The target is a transcriptional regulator from Collinsella: MAFTETLKAVMDAKNLRSVDITSDEITAPYLSRLLKGKVKEPTWQKALVIINSLDMTVDEFCDLEAKLNAKHDSTTQDKEE

The starting antibody Fv, with its heavy chain (HC) and light chain (LC) each numbered sequentially: VH: QVQLQESGPGLVAPSQSLSITCTVSGFSLTSNFLNWVRQPPGKGLEWLGMIIKKRFEFYNSALKSRLSISKDNSKSQVFLKMNSLHTDDTARYYCAREHSSALLYWGQGTTVTVSS VL: DIVLTQSPASLSASVGETVTITCRASGNIGDFLAWYQQKQGKSPQLLVYYVDKLADGVPSRFSGSGSGTQYSLKINSLQPDDFGSYYCQHSYIIVTFGGGTKLEIK

Folding the sequences together gives this model.
């Protein structure tokens, strides 16, 4: 659950609580289920609302998600051109 | 080639503010995690914070009330500001680009001395 | 925040010896551990990332290992160019460095 892991990590690093995320669209019961892993993936619309409540752009969230959930193997590190 | 270069004031008085500029080339600030690290003379490395893409920042929790990181993508520059300086803030200040959850590219660093 | 404790704080060894530096984390850090070498007056240089992957250009006599809270950097067949300071680093979102290990050649 890459989205949920990233959400938890941002909340922890910024000292955000569930109340800082919840809204009419993202209810406290829904967020609780998401954080407990009882929701596999948020819908796109719910994901956008959550990311915006973190004061992040989608690009920022996705880059952080890629970093935190990177699948490493025995190959070389990436290099720029 | 990837390059980072720090530019700072050299000498600053206590209680004043520190501003350091990191000028980068060979990569895009919009696609990279840029970090600030400092090292007091004879001591270890201390992470200060990072900025990702446009304006999303994370800071060392012990220093966060005094720090801000910002950037200007059009000038390829990242800025570190630290308020309320103490002599303990005397250090060499580095900017570094993250890759694979590690700091692969470092600037040469700039020394800042906080003294009356 | 994760605290990294390196040991030893300093170490003297001869050319040709094998040394091991340890880094202990205050909590489980998984694969998010790197090692850096810093020579006097120079910027740090990445040696190892993701626990055991060598950065480009790093000699194979360097190796990293560990899991959970216990990690090590091993340097086989020490060369004169290997003296300096070594730092472990954890990077999830918040970045933390170990206190460093100064390696001196006898």

All structures and binding effects described here are predictions, not measurements.

## Design 1: HC K53G

HC K53G is computed to be favorable and becomes the running best. In CDR-H2, the lysine lies against target D59, E60 and D63, forming a salt bridge with D63, whereas glycine only grazes E60. New contacts appear elsewhere, including a salt bridge from HC R97 to target D78, so glycine may let the antibody settle differently.

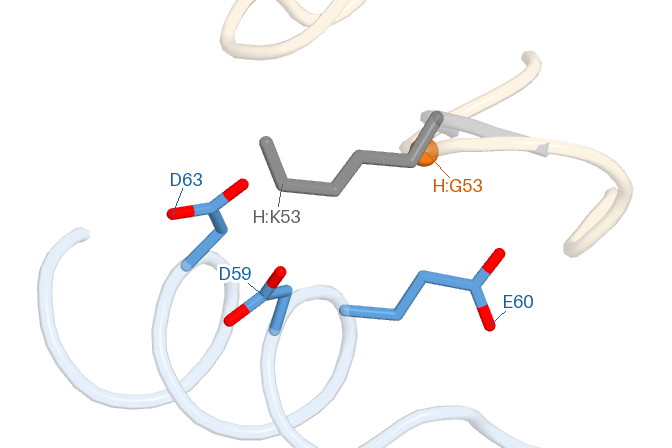
HC K53G, with the old side chain in gray, the new residue in orange, and target D59, E60 and D63 in blue. These views use one predicted model apiece and draw its polar contacts as dashes; the text follows the consensus of the predictions, so the two can differ.

## Design 2: HC I52F

HC I52F is predicted to destabilize the complex severely. The CDR-H2 isoleucine just brushes target M56, E60 and L64. With phenylalanine, no reliable binding arrangement emerges; the ring may lack room in the loop as it stands.

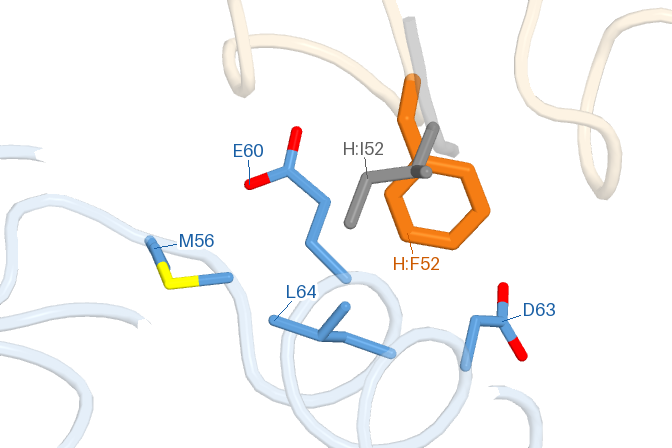
HC I52F beside target M56, E60, D63 and L64.

## Design 3: HC E98Y

The calculation strongly disfavors HC E98Y. This CDR-H3 glutamate forms a salt bridge with K67 on a target helix, which neutral tyrosine cannot do. That loss is a plausible cause, though the variant's placement is too uncertain to inspect.

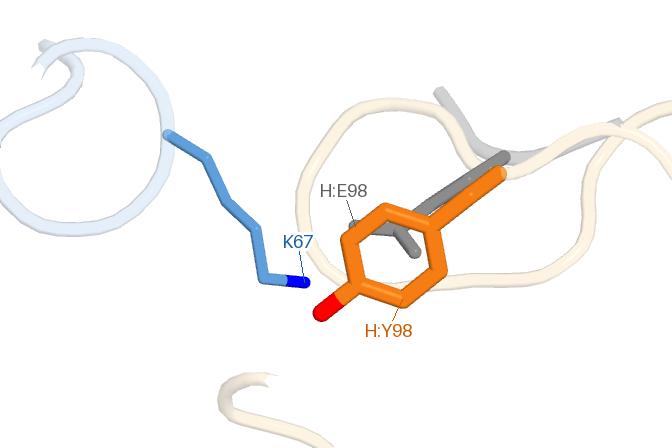
HC E98Y laid onto the earlier design's pose, with target K67.

## Design 4: LC Y92D

With LC Y92D, the modelled interaction gets weaker. The CDR-L3 tyrosine rests on target A9 and L68. Aspartate keeps the backbone hydrogen bond to target K67 but gives up that packing, suggesting that a short, charged side chain suits this nonpolar patch poorly.

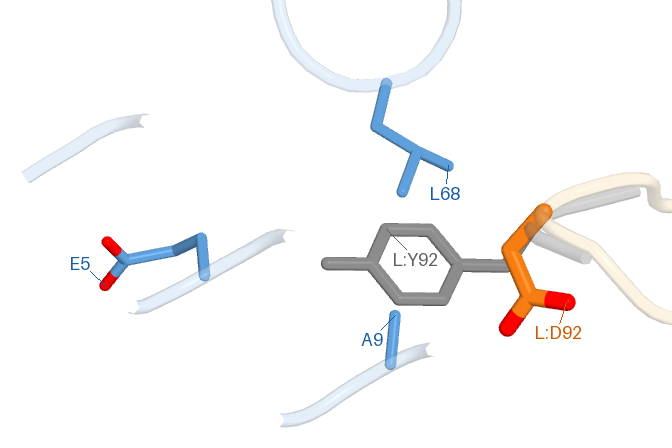
LC Y92D near target E5, A9 and L68.

## Design 5: HC F58H

HC F58H is computed to be unfavorable. Phenylalanine in CDR-H2 meets target A13 and K14, while histidine retains only A13, and neighboring HC E57 loses its backbone hydrogen bond to K14. The smaller, more polar ring probably covers this helix less well.

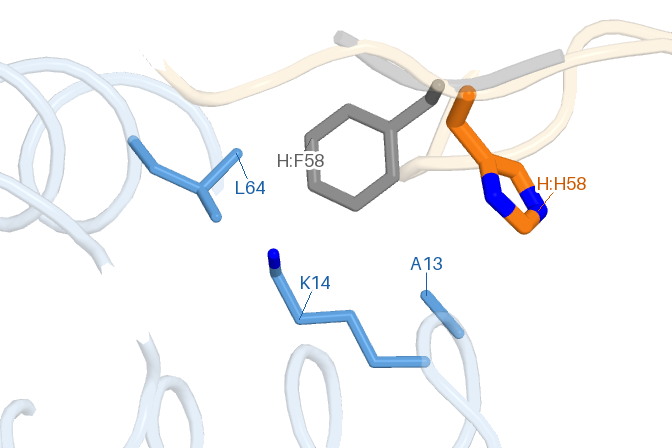
HC F58H with target A13, K14 and L64.

## Design 6: HC F33K

The modelled interaction gets much weaker with HC F33K. The CDR-H1 phenylalanine sits against target D63, L64 and K67, and the lysine variant cannot be placed with confidence. A positive charge is likely unwelcome beside nonpolar L64 and positive K67, even with D63 nearby.

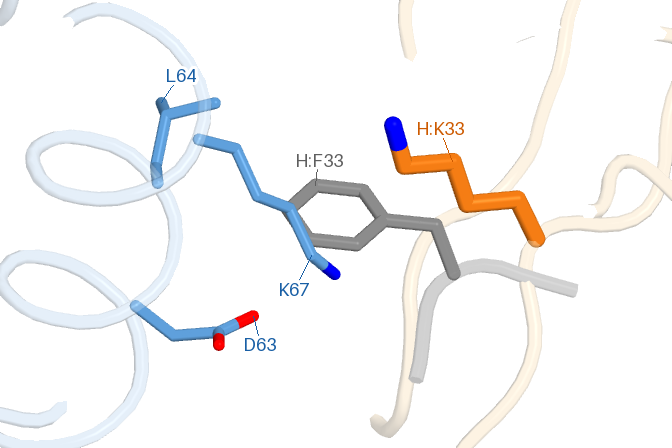
HC F33K beside target D63, L64 and K67.

## Design 7: HC F56A

HC F56A is predicted to stabilize the complex and joins HC K53G in the running best. The CDR-H2 ring spans target V10, K14, D55, M56 and E60; alanine reaches only M56 and E60, with a backbone hydrogen bond to E60.

The antibody shifts, giving up contacts with target T76 and D78, while HC R55 gains a salt bridge to target D55 and a hydrogen bond to the M56 backbone. Removing bulk seems to let the neighboring arginine engage this target loop.

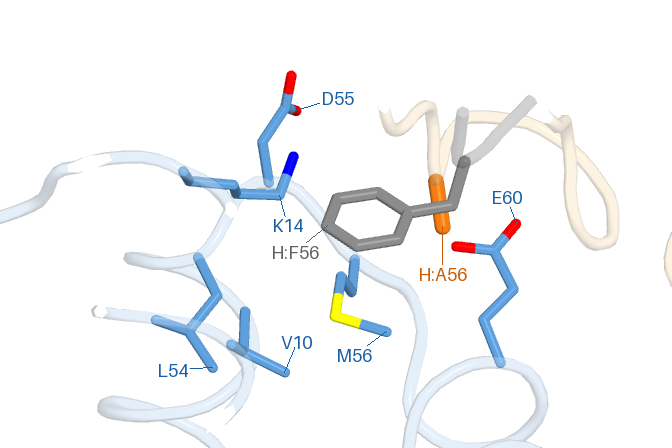
HC F56A among target V10, K14, L54, D55, M56 and E60.

## Design 8: HC E98W

HC E98W is disfavored by the calculation. Tryptophan lies against target K67 and L68 in a shifted complex, but the salt bridge to K67 disappears, as does the contact between LC F32 and target L68. Together with the tyrosine result, this suggests that aromatic surface cannot make up for the negative charge.

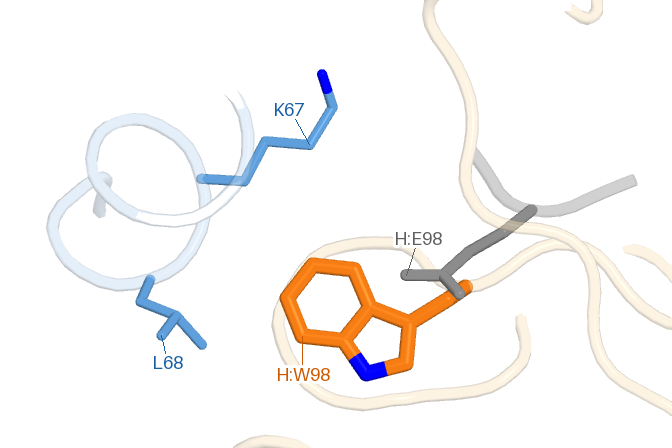
HC E98W with target K67 and L68.

## Design 9: HC K54R

HC K54R is computed to be about neutral and is not kept. Either residue hydrogen-bonds to target E60 through the CDR-H2 backbone, an interaction that needs no particular side chain.

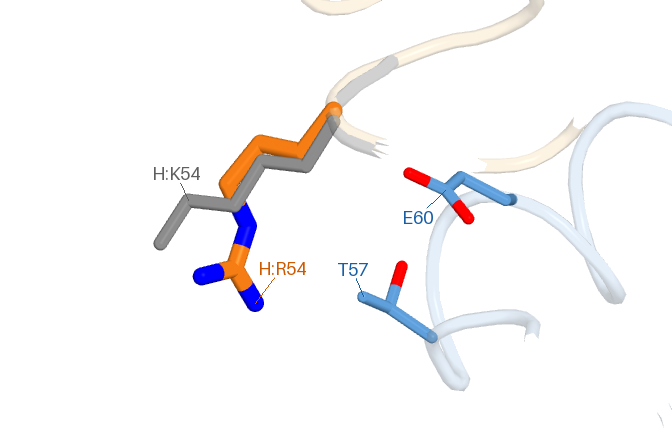
HC K54R near target T57 and E60.

## Design 10: HC I52F/LC I93V

The calculation favors HC I52F/LC I93V, and both substitutions enter the running best. At HC 52, isoleucine contacts only target E60, while phenylalanine also reaches nonpolar M56 and L64. In CDR-L3, the shorter valine lets go of target V10 but holds A9, A13, L64 and L68. Elsewhere, HC K54 picks up target T57, and hydrogen bonds to target M56 and K67 are lost.

HC I52F alone is strongly disfavored in design 2, so HC F56A may since have made room for the ring. The valine could also contribute, however, and neither substitution can take sole credit.

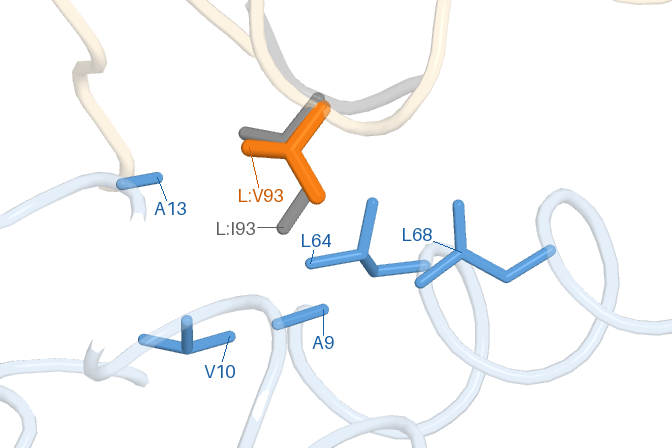
LC I93V facing target A9, V10, A13, L64 and L68.

## Design 11: HC K54R

On the updated running best, HC K54R leaves the modelled interaction essentially unchanged and is not adopted. Arginine drops the lysine's contact with target T57 but preserves the backbone hydrogen bond to E60, so the T57 contact appears to add little.

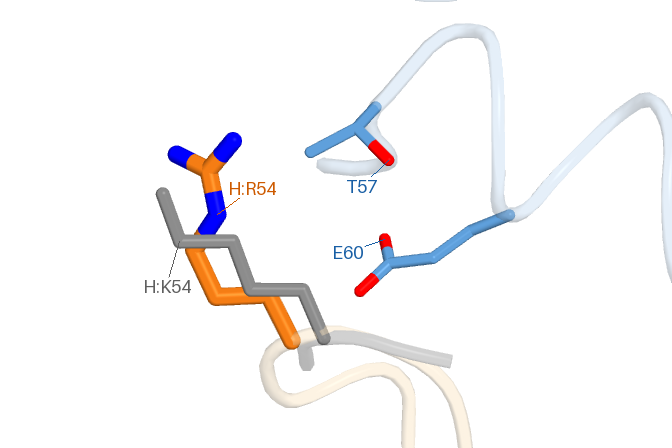
HC K54R alongside target T57 and E60.

## Design 12: HC S100L/LC I94L

HC S100L/LC I94L makes little predicted difference, and the running best stands. Neither serine nor leucine at HC 100, in CDR-H3, holds a steady contact with the target. At LC 94, in CDR-L3, leucine touches target A13 just as the similarly nonpolar isoleucine does.

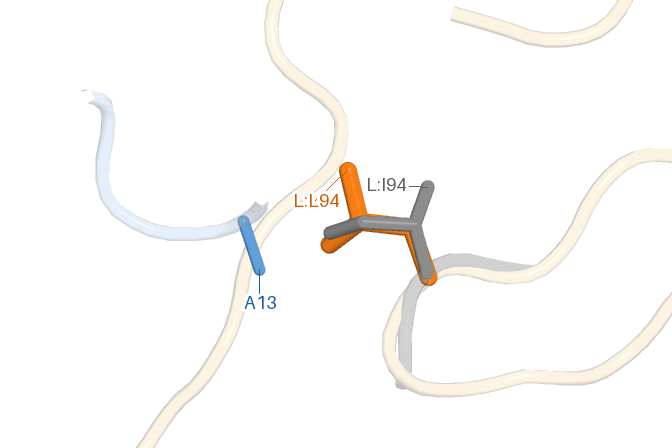
LC I94L next to target A13.

## Design 13: HC R97Y/LC S91Y

HC R97Y/LC S91Y is predicted to destabilize the complex. The CDR-H3 arginine forms a salt bridge with target E81, and the CDR-L3 serine skims target K67; neither tyrosine finds a lasting partner. HC E98 also stops packing against K67, although HC S101 starts to. The lost charge pair may be responsible, but the two substitutions cannot be separated.

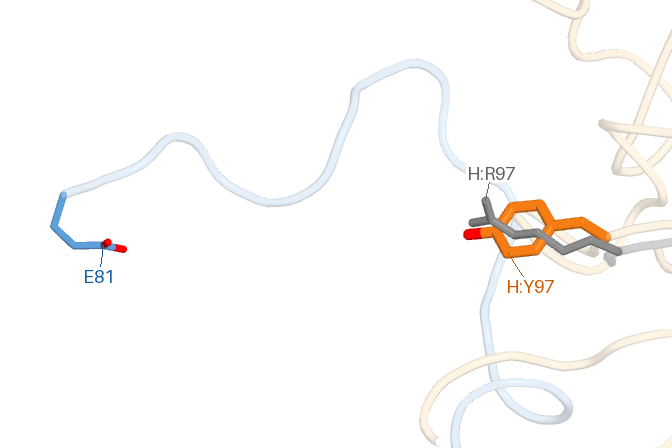
HC R97Y with target E81.

## Design 14: LC V95S

The calculation is roughly indifferent to LC V95S, which is not carried forward. Neither residue at this CDR-L3 position steadily engages the target. Hydrogen bonds to target K67, T75 and Q77 appear elsewhere while some packing on K67 and A9 is lost, perhaps balancing out.

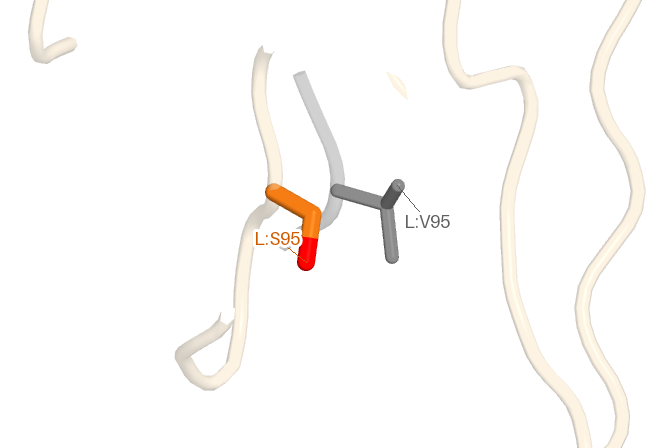
LC V95S, with no target residue close enough to draw.

## Design 15: HC S100N

HC S100N is predicted to leave stability about the same and is not kept. Asparagine, like serine, has no persistent target contact. The antibody shifts and HC R55 loses its salt bridge to target D55; the contacts do not explain why this costs so little.

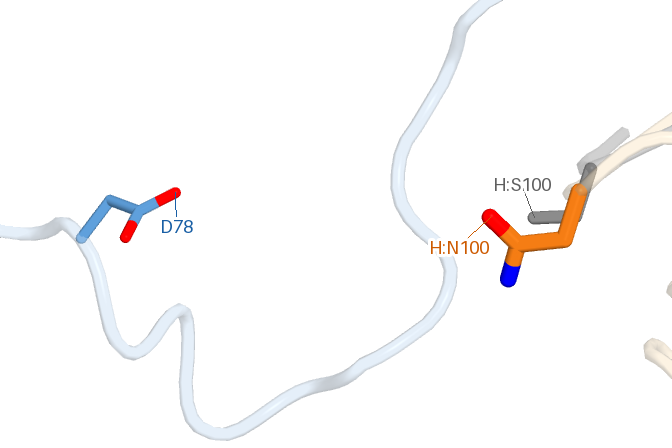
HC S100N with target D78.

## Design 16: HC F33I

With HC F33I, the modelled interaction holds about steady, and the running best is unchanged. Phenylalanine covers target D63, L64 and K67, whereas isoleucine hardly reaches K67. HC F52 and F58 also lose some packing, while HC R55 gains a hydrogen bond to the target M56 backbone. Set beside HC F33K, this suggests that staying nonpolar matters more here than keeping the ring.

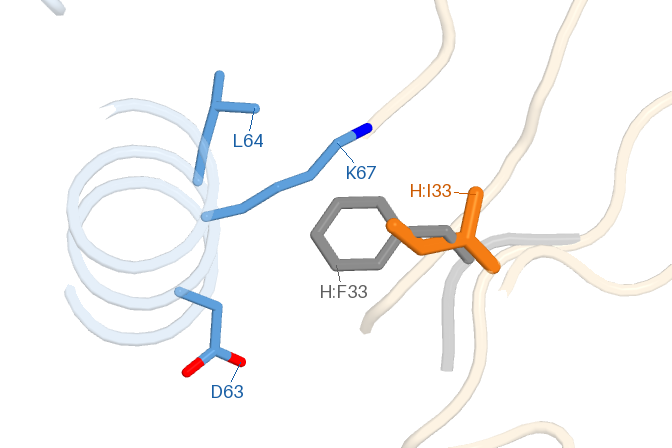
HC F33I beside target D63, L64 and K67.

## What the predictions favor

The overall best is design 10, carrying HC I52F/K53G/F56A and LC I93V. Its interface is modelled with confidence, and its computed interaction is much stronger than that of the starting antibody.

Its sequence: VH: QVQLQESGPGLVAPSQSLSITCTVSGFSLTSNFLNWVRQPPGKGLEWLGMIFGKRAEFYNSALKSRLSISKDNSKSQVFLKMNSLHTDDTARYYCAREHSSALLYWGQGTTVTVSS VL: DIVLTQSPASLSASVGETVTITCRASGNIGDFLAWYQQKQGKSPQLLVYYVDKLADGVPSRFSGSGSGTQYSLKINSLQPDDFGSYYCQHSYVIVTFGGGTKLEIK

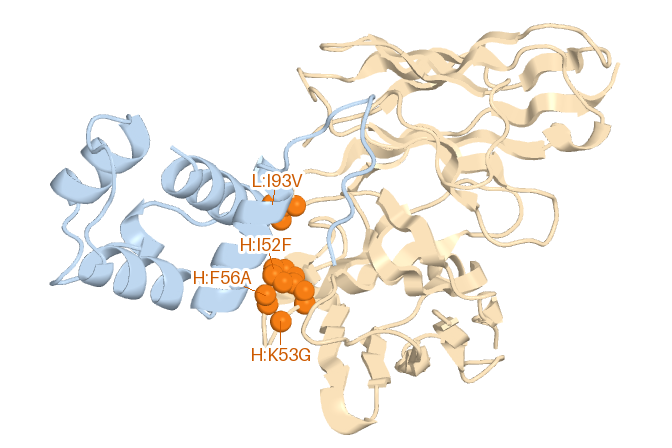
The whole final complex, with the target in pale blue, the binder in pale orange and side chains that differ from the start as orange spheres.

The predictions favor nonpolar cover for the target's helical surface around A9, A13, L64 and L68. Aromatic HC F52, HC F58 and LC Y92 supply it, along with aliphatic LC V93 and I94. HC 33 accepts either phenylalanine or isoleucine.

Around that surface, the clearest preference is for an acidic residue at HC 98 to pair with target K67. The backbone of HC 54 to 56 hydrogen-bonds to target E60, and HC R55 and R97 pair with target D55 and E81, though the D55 bridge appears dispensable. Small residues are favored at HC 53 and 56, even at the cost of direct contacts, and phenylalanine at HC 52 is favored only in the company of HC A56 and LC V93.

The calculations argue against aromatic residues at HC 98, lysine at HC 33, smaller polar replacements at HC 58 or LC 92, and tyrosines at HC 97 and LC 91 together. The substitutions tried at HC 54, HC 100, LC 94 and LC 95 offer no predicted gain.